The surface this antibody Fv covers on its target, an ArsR-family transcriptional regulator from Methylobacteriaceae, takes in the N-terminal tip, the helix that follows it, and parts of helices further along the chain. All structures and binding outcomes here are computed, and none has been measured.

Target sequence: MNDDAALSMLVALAQETRLAVLLTLLRHLPDGVSAGRLAEAVGCAPSTLSFHVQHLAGAGLVRSHRQAQSVVYFAVPDTVGGLTTFLTRECCQGRPESCGLPPVGRMTQGQGCS

Starting binder: VH: EVQLQQSGPELVKPGASVKMSCKASGYSSEHSPMHWVKQKPGQGLEWIGYILAAIDKTKYNEKFKGKATLTSDKSSSTAYMELSSLTSEDSAVYYCARGNTFDYWGQGTLVTVSA VL: DIVMTQSPATLSVTPGDRVSLSCRASQSIYDELHWYRQKSHESPRLLIKYASKLHSGIPSRFSGSGSGSDFTLSINSVEPEDVGVYYCQNNYRSPYTFGSGTKLEIK

Binder residues are marked HC (heavy chain) or LC (light chain), and unmarked residues are the target's. Numbering is sequential along each chain, not by an antibody scheme. Each mutant is made from the current lead, initially the starting binder, and compared with it.

The binder bearing HC Asn100→Met + LC Asn91→Tyr is predicted to stick to the target far worse than the current lead. In CDR-H3, HC Asn100 hydrogen-bonds to Ser8 and the Ala59 backbone, whereas methionine offers only nonpolar contact with Ala5, Met9 and Ala59. In CDR-L3, the new tyrosine keeps the backbone hydrogen bond to Asn2. Lost polar pairing or added bulk could be responsible.

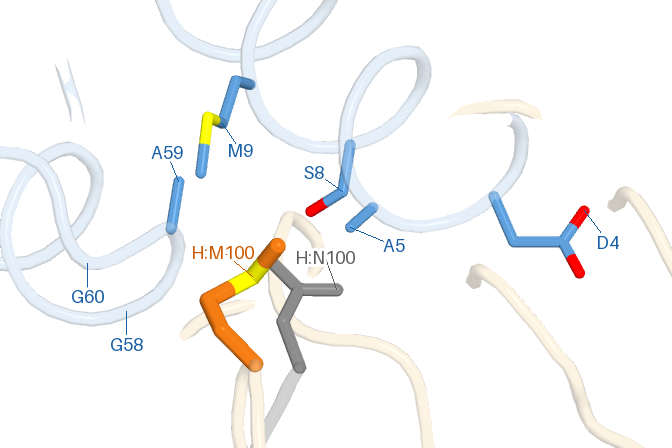
HC Asn100→Met near Ala5, Ser8, Met9 and Ala59, with the old side chain gray, the new one orange and target residues blue. Only one of the repeated predictions is pictured each time, with dashes for its possible hydrogen bonds; the text counts only contacts that most of the models share.

With HC Ser29→Ile + HC Ser32→Ala included, the binder is expected to track the current lead closely. These CDR-H1 edits remove the hydrogen bonds from HC Ser29 to His55 and from HC Ser32 to the Gly58 backbone, though alanine still rests against Gly58. The bonds seem dispensable, or are offset by new contacts nearby.

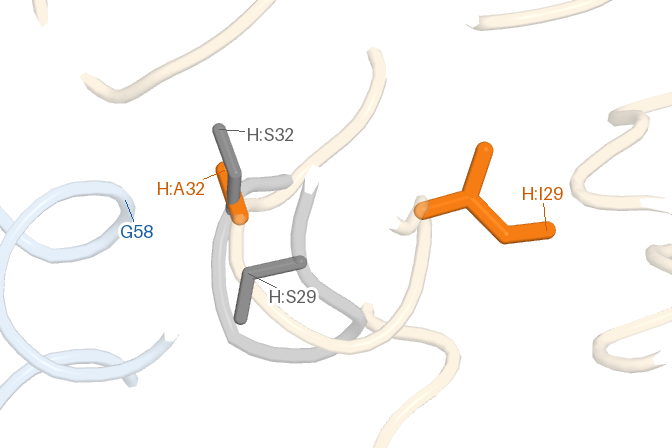
HC Ser29→Ile + HC Ser32→Ala with Gly58, the old binder laid onto the new pose.

Edited by HC Ser29→Arg + HC Leu52→Val, the binder is predicted to bind far less strongly. Arginine loses the contact with His55, the shorter valine in CDR-H2 no longer reaches Ser8, and the pose shifts. Since the previous mutant tolerates losing the serine's bond, the arginine itself or the shortened leucine is a likelier cause.

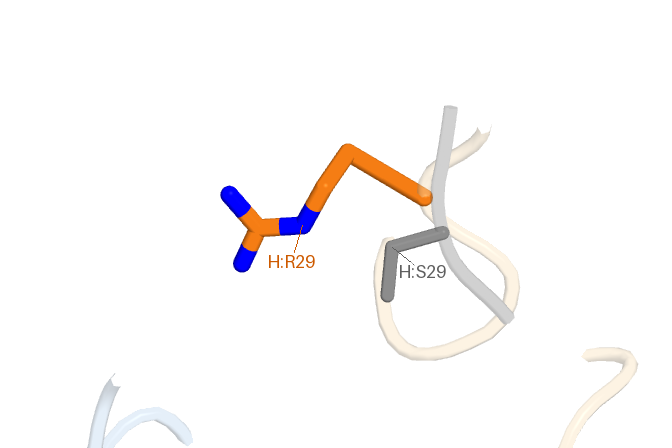
HC Ser29→Arg, the old binder laid onto the new pose, with no target residue close enough to draw.

A quick look at LC Tyr96→Trp suggests that it hurts predicted binding. This CDR-L3 tyrosine hydrogen-bonds to Asn2 and Asp4. Tryptophan lies against both but bonds to neither, so a larger ring appears to be a poor substitute for the hydroxyl.

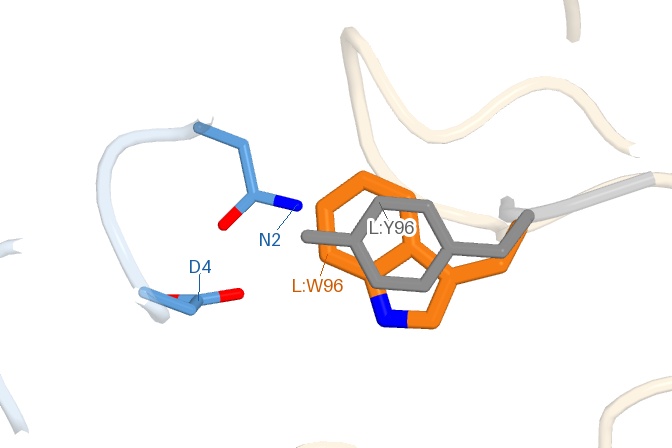
LC Tyr96→Trp beside Asn2 and Asp4.

The mutant bearing HC Ser29→His + LC Tyr96→Phe holds the target less well than the current lead in the model. Histidine gives up the contact with His55, and phenylalanine, lacking the hydroxyl, only grazes Asn2 and Asp4. This fits the tryptophan result, although the histidine may share the cost.

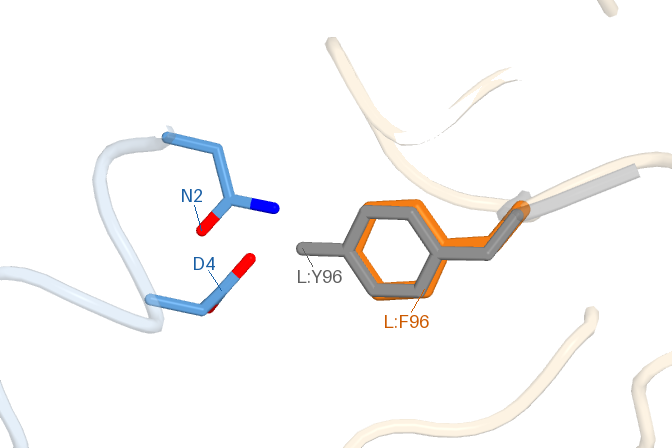
LC Tyr96→Phe beside Asn2 and Asp4.

With HC Tyr27→Phe + LC Tyr30→His in place, predicted binding stays close to that of the current lead. HC Tyr27 in CDR-H1 only brushes Gln54, while phenylalanine settles against Gln54 and Ala57. In CDR-L1, histidine drops the tyrosine's hydrogen bond to Gln93. Either both changes matter little or they cancel.

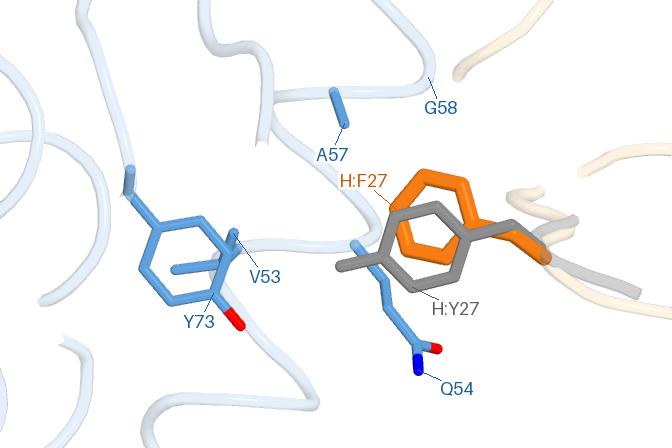
HC Tyr27→Phe near Gln54, Ala57 and Tyr73.

If the binder is edited by HC Ser32→Glu + LC Asn91→Thr, it is predicted to bind far less strongly. The model cannot place this mutant reliably, so its contacts are unknown. HC Ser32 sits against Gly58, where alanine is tolerated and a long, charged side chain may not fit. The threonine, at a position that bonds to Asn2, could also be the cause.

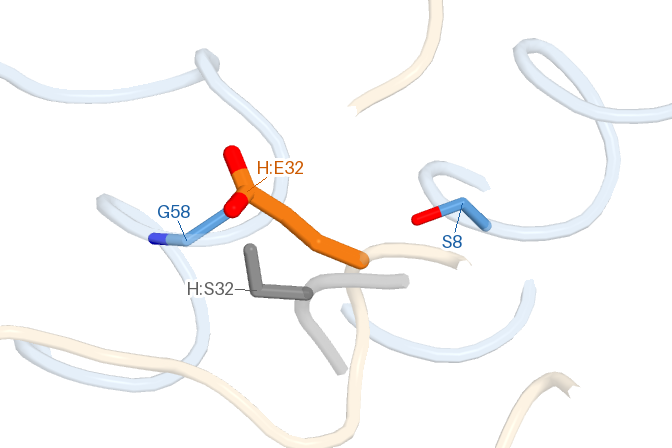
HC Ser32→Glu with Ser8 and Gly58.

HC Tyr27→His + LC Tyr30→Phe seems neutral for predicted binding. Histidine skims Gln54 much as tyrosine does, and phenylalanine stays near Gln93 but cannot hydrogen-bond to it. Neither tyrosine hydroxyl looks necessary.

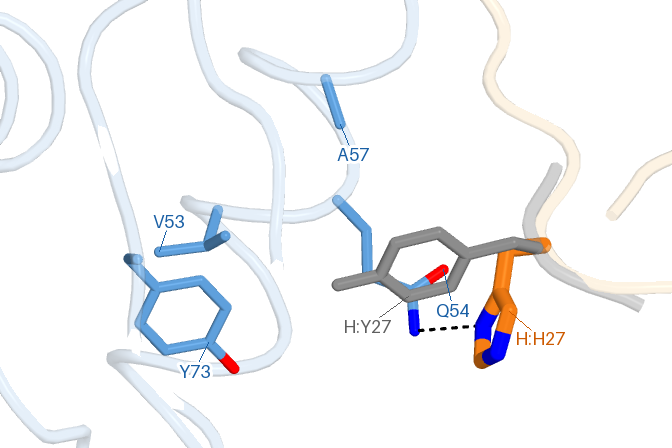
HC Tyr27→His near Val53, Gln54, Ala57 and Tyr73.

The binder bearing HC Ser28→Tyr + LC Tyr30→Glu is modelled to stick about as well as the current lead. The backbone hydrogen bond from HC Ser28 to Gln54 goes, the new ring hardly meets His55, and glutamate finds no lasting partner. As in the other neutral mutants at LC position 30, LC Tyr96 loses its bond to Asn2 but keeps the one to Asp4, which is probably the more valuable.

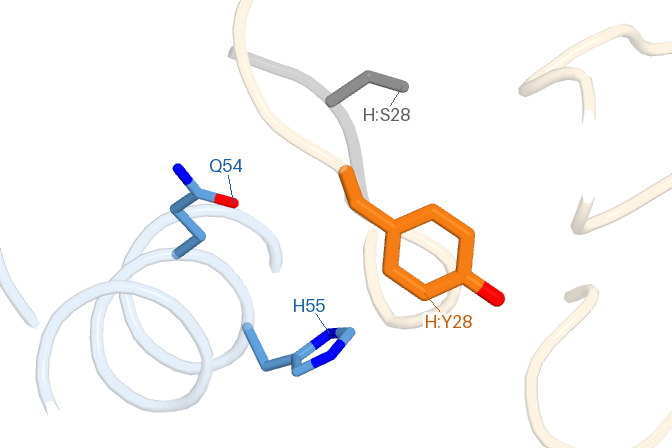
HC Ser28→Tyr beside Gln54 and His55.

With HC His31→Tyr + LC Glu32→Asp included, the binder is predicted to outbind the current lead, and both edits are carried forward. HC His31 in CDR-H1 lies against Val11, Ala12 and His55, hydrogen-bonding to the last. Tyrosine still covers these residues, and its longer reach lets it bond to Arg18 instead. In CDR-L1, aspartate keeps the glutamate's hydrogen bond to the Met1 backbone. The tyrosine is the more plausible source of the gain, though the edits arrive together.

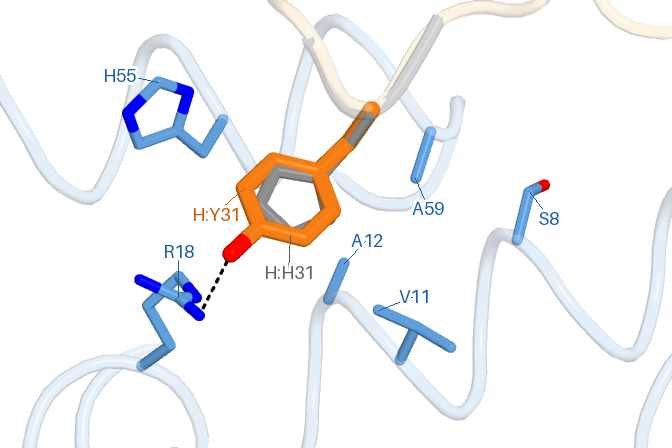
HC His31→Tyr among Val11, Ala12, Arg18 and His55.

Edited by HC Lys59→Arg, the binder is expected to bind about as strongly as before. Either side chain at this CDR-H2 position forms a salt bridge with Asp4, so the shape of the positive group seems to matter little. The current lead keeps its lysine.

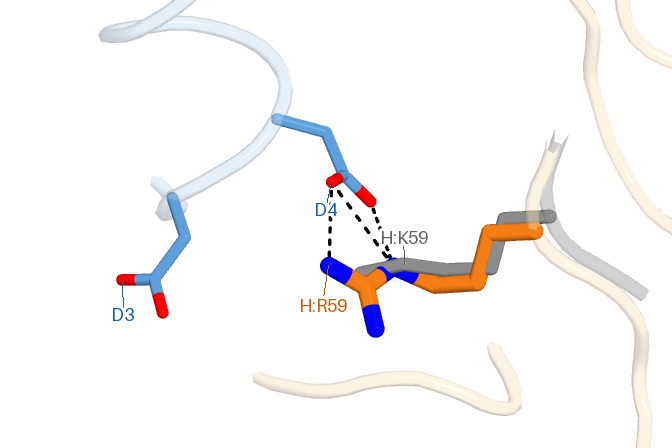
HC Lys59→Arg beside Asp3 and Asp4.

HC Ser29→Arg + LC Tyr30→Asp appears to hurt predicted binding. Arginine again loses the contact with His55, and aspartate gives up the tyrosine's faint contact with Arg89. Glutamate is tolerated at LC position 30, while both mutants with HC Arg29 fall behind, which points toward the arginine without isolating it.

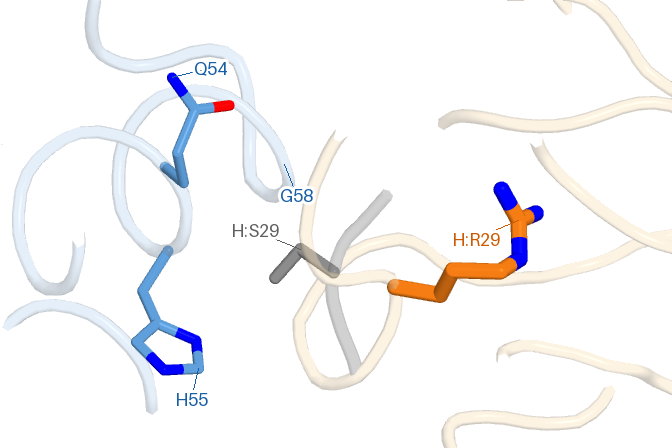
HC Ser29→Arg with Gln54, His55 and Gly58.

The mutant bearing HC Asn100→Thr + LC Asn91→Ser is predicted to grip the target less well than the current lead. Serine preserves the asparagine's hydrogen bonds to Asn2. Threonine stays against Ala5 but, like methionine, makes no bond to Ser8. That shared loss suggests asparagine suits HC position 100, although both mutants also alter LC Asn91.

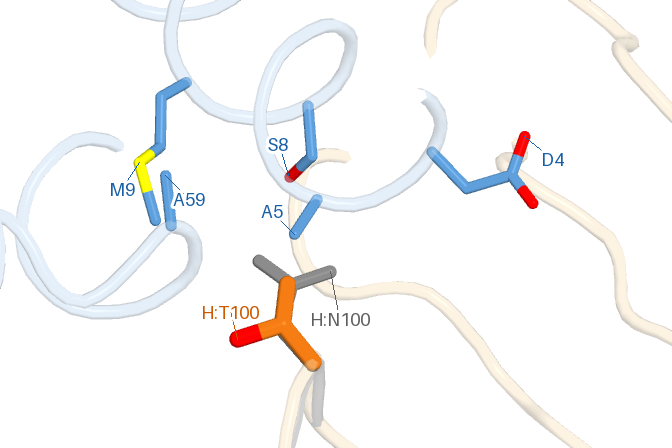
HC Asn100→Thr near Ala5, Ser8 and Ala59.

With LC Tyr92→Thr in place, the binder is expected to fall far short of the current lead. This CDR-L3 tyrosine only grazes Asn2 and Arg89, too little to explain so large a drop. Its neighbors do respond: LC Asn91 loses a hydrogen bond to Asn2, and LC Tyr96 trades close packing against Asn2 for a hydrogen bond. The ring may help hold the loop in shape.

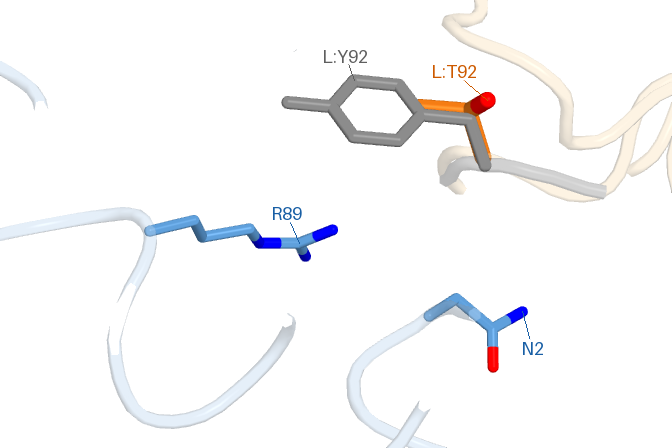
LC Tyr92→Thr with Asn2 and Arg89.

If the binder is edited by LC Tyr92→Phe + LC Tyr96→Phe, its predicted binding weakens. Both rings remain, but LC Phe92 loses the faint contact with Arg89 and LC Phe96 cannot hydrogen-bond to Asp4. The latter loss could be enough, as in the other LC Tyr96 mutants. The drop is milder than with threonine, consistent with a ring being useful at LC position 92.

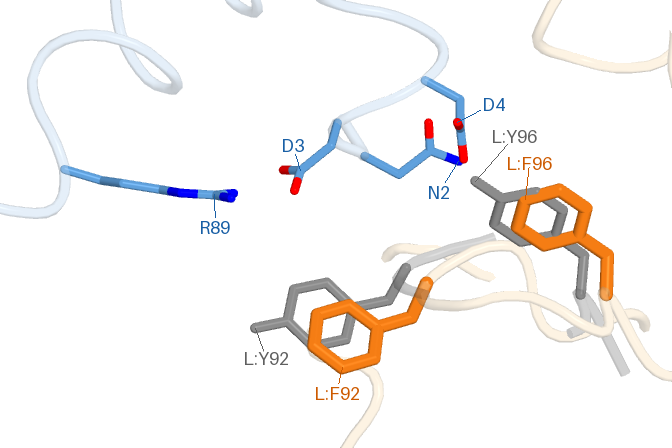
LC Tyr92→Phe + LC Tyr96→Phe near Asn2, Asp4 and Arg89.

HC Pro33→Leu + LC Tyr30→Arg seems to help predicted binding, and this mutant becomes the current lead. The CDR-H1 proline has no lasting contact, whereas leucine reaches Asp4 and Ser8. The loop also readjusts, with HC Ser28 taking over the hydrogen bond to His55 from HC Ser29. The new arginine lies against Arg89, adding contact but bringing like charges together. Leucine filling space along the helix is the easier explanation, though neither edit is tested alone.

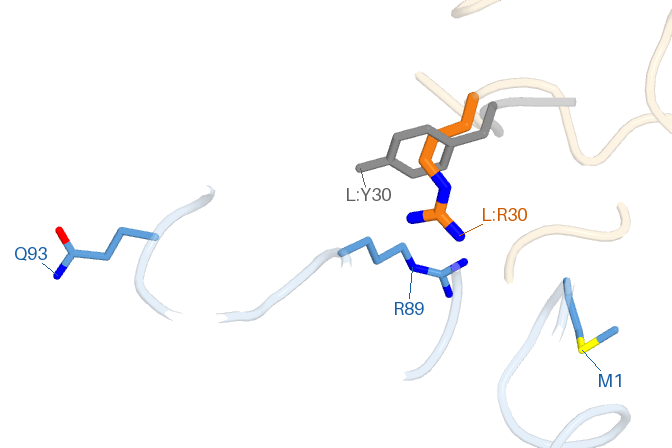
LC Tyr30→Arg with Met1, Arg89 and Gln93.

The binder bearing HC Thr101→Glu is predicted to stick better than the current lead, and the edit is kept. Neither side chain at this CDR-H3 position makes lasting contact with the target. Elsewhere, HC Tyr31 regains packing against Arg18 that the previous step loosened, while HC Tyr27 loses contacts. None of this clearly explains the gain, which may come indirectly through loop shape or charge.

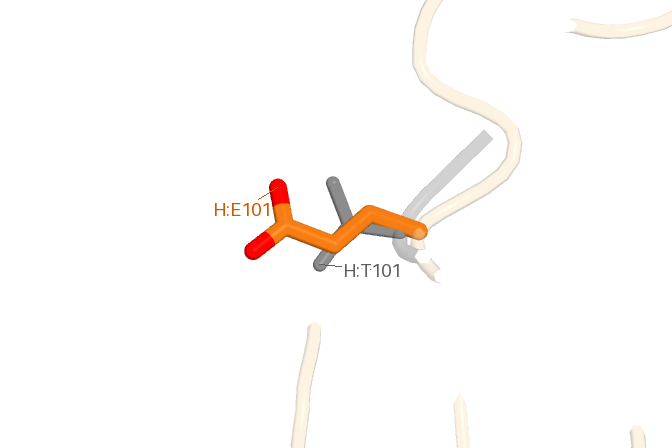
HC Thr101→Glu, with no target residue close enough to draw.

With LC Asp32→Glu included, the binder is expected to track the current lead closely, so aspartate stays. The restored glutamate keeps the hydrogen bond to the Met1 backbone and also reaches that of Asn2. Either acid seems to serve, which supports crediting the earlier paired gain to HC Tyr31.

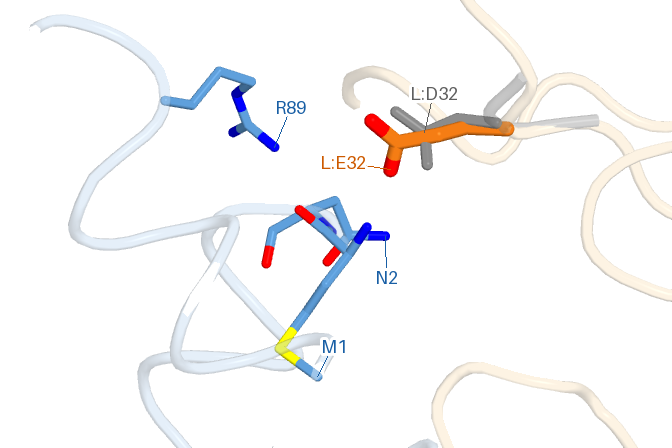
LC Asp32→Glu near Met1, Asn2 and Arg89.

The best design overall carries HC His31→Tyr + HC Pro33→Leu + HC Thr101→Glu + LC Tyr30→Arg + LC Glu32→Asp. It is predicted to bind far better than the starting binder, and its interface is modelled with confidence.

Final binder: VH: EVQLQQSGPELVKPGASVKMSCKASGYSSEYSLMHWVKQKPGQGLEWIGYILAAIDKTKYNEKFKGKATLTSDKSSSTAYMELSSLTSEDSAVYYCARGNEFDYWGQGTLVTVSA VL: DIVMTQSPATLSVTPGDRVSLSCRASQSIRDDLHWYRQKSHESPRLLIKYASKLHSGIPSRFSGSGSGSDFTLSINSVEPEDVGVYYCQNNYRSPYTFGSGTKLEIK

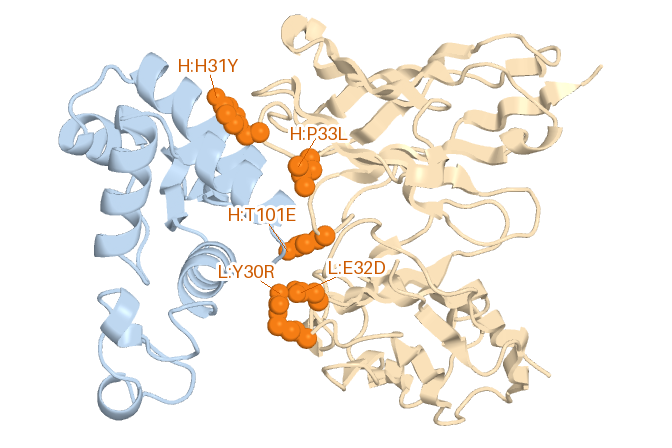
The whole final complex, with the target pale blue, the binder pale orange and side chains that differ from the start as orange spheres.

Against this target, the predictions favor polar partners for the N-terminal residues. Asp4 takes a hydroxyl from LC Tyr96, a hydrogen bond from HC Tyr50 and a positive charge, lysine or arginine, at HC position 59. Met1 pairs with either acid at LC position 32. Asn2 bonds to LC Asn91 and, in the final design, HC Asn100, while a ring at LC position 92 appears to support CDR-L3.

Along the helices, the predictions favor a tyrosine at HC position 31 that spans Val11, Ala12, His55 and Arg18, with leucines at HC positions 33 and 52 against Ser8, though that evidence comes from paired edits. Glutamate is preferred to threonine at HC position 101 despite making no steady contact. HC positions 27 and 28 and LC position 30 look tolerant.

The clearest things to avoid are threonine in place of LC Tyr92 and loss of the LC Tyr96 hydroxyl. Paired edits also argue, less firmly, against replacing HC Asn100 or LC Asn91, shortening HC Leu52, or placing arginine at HC position 29 or glutamate at HC position 32.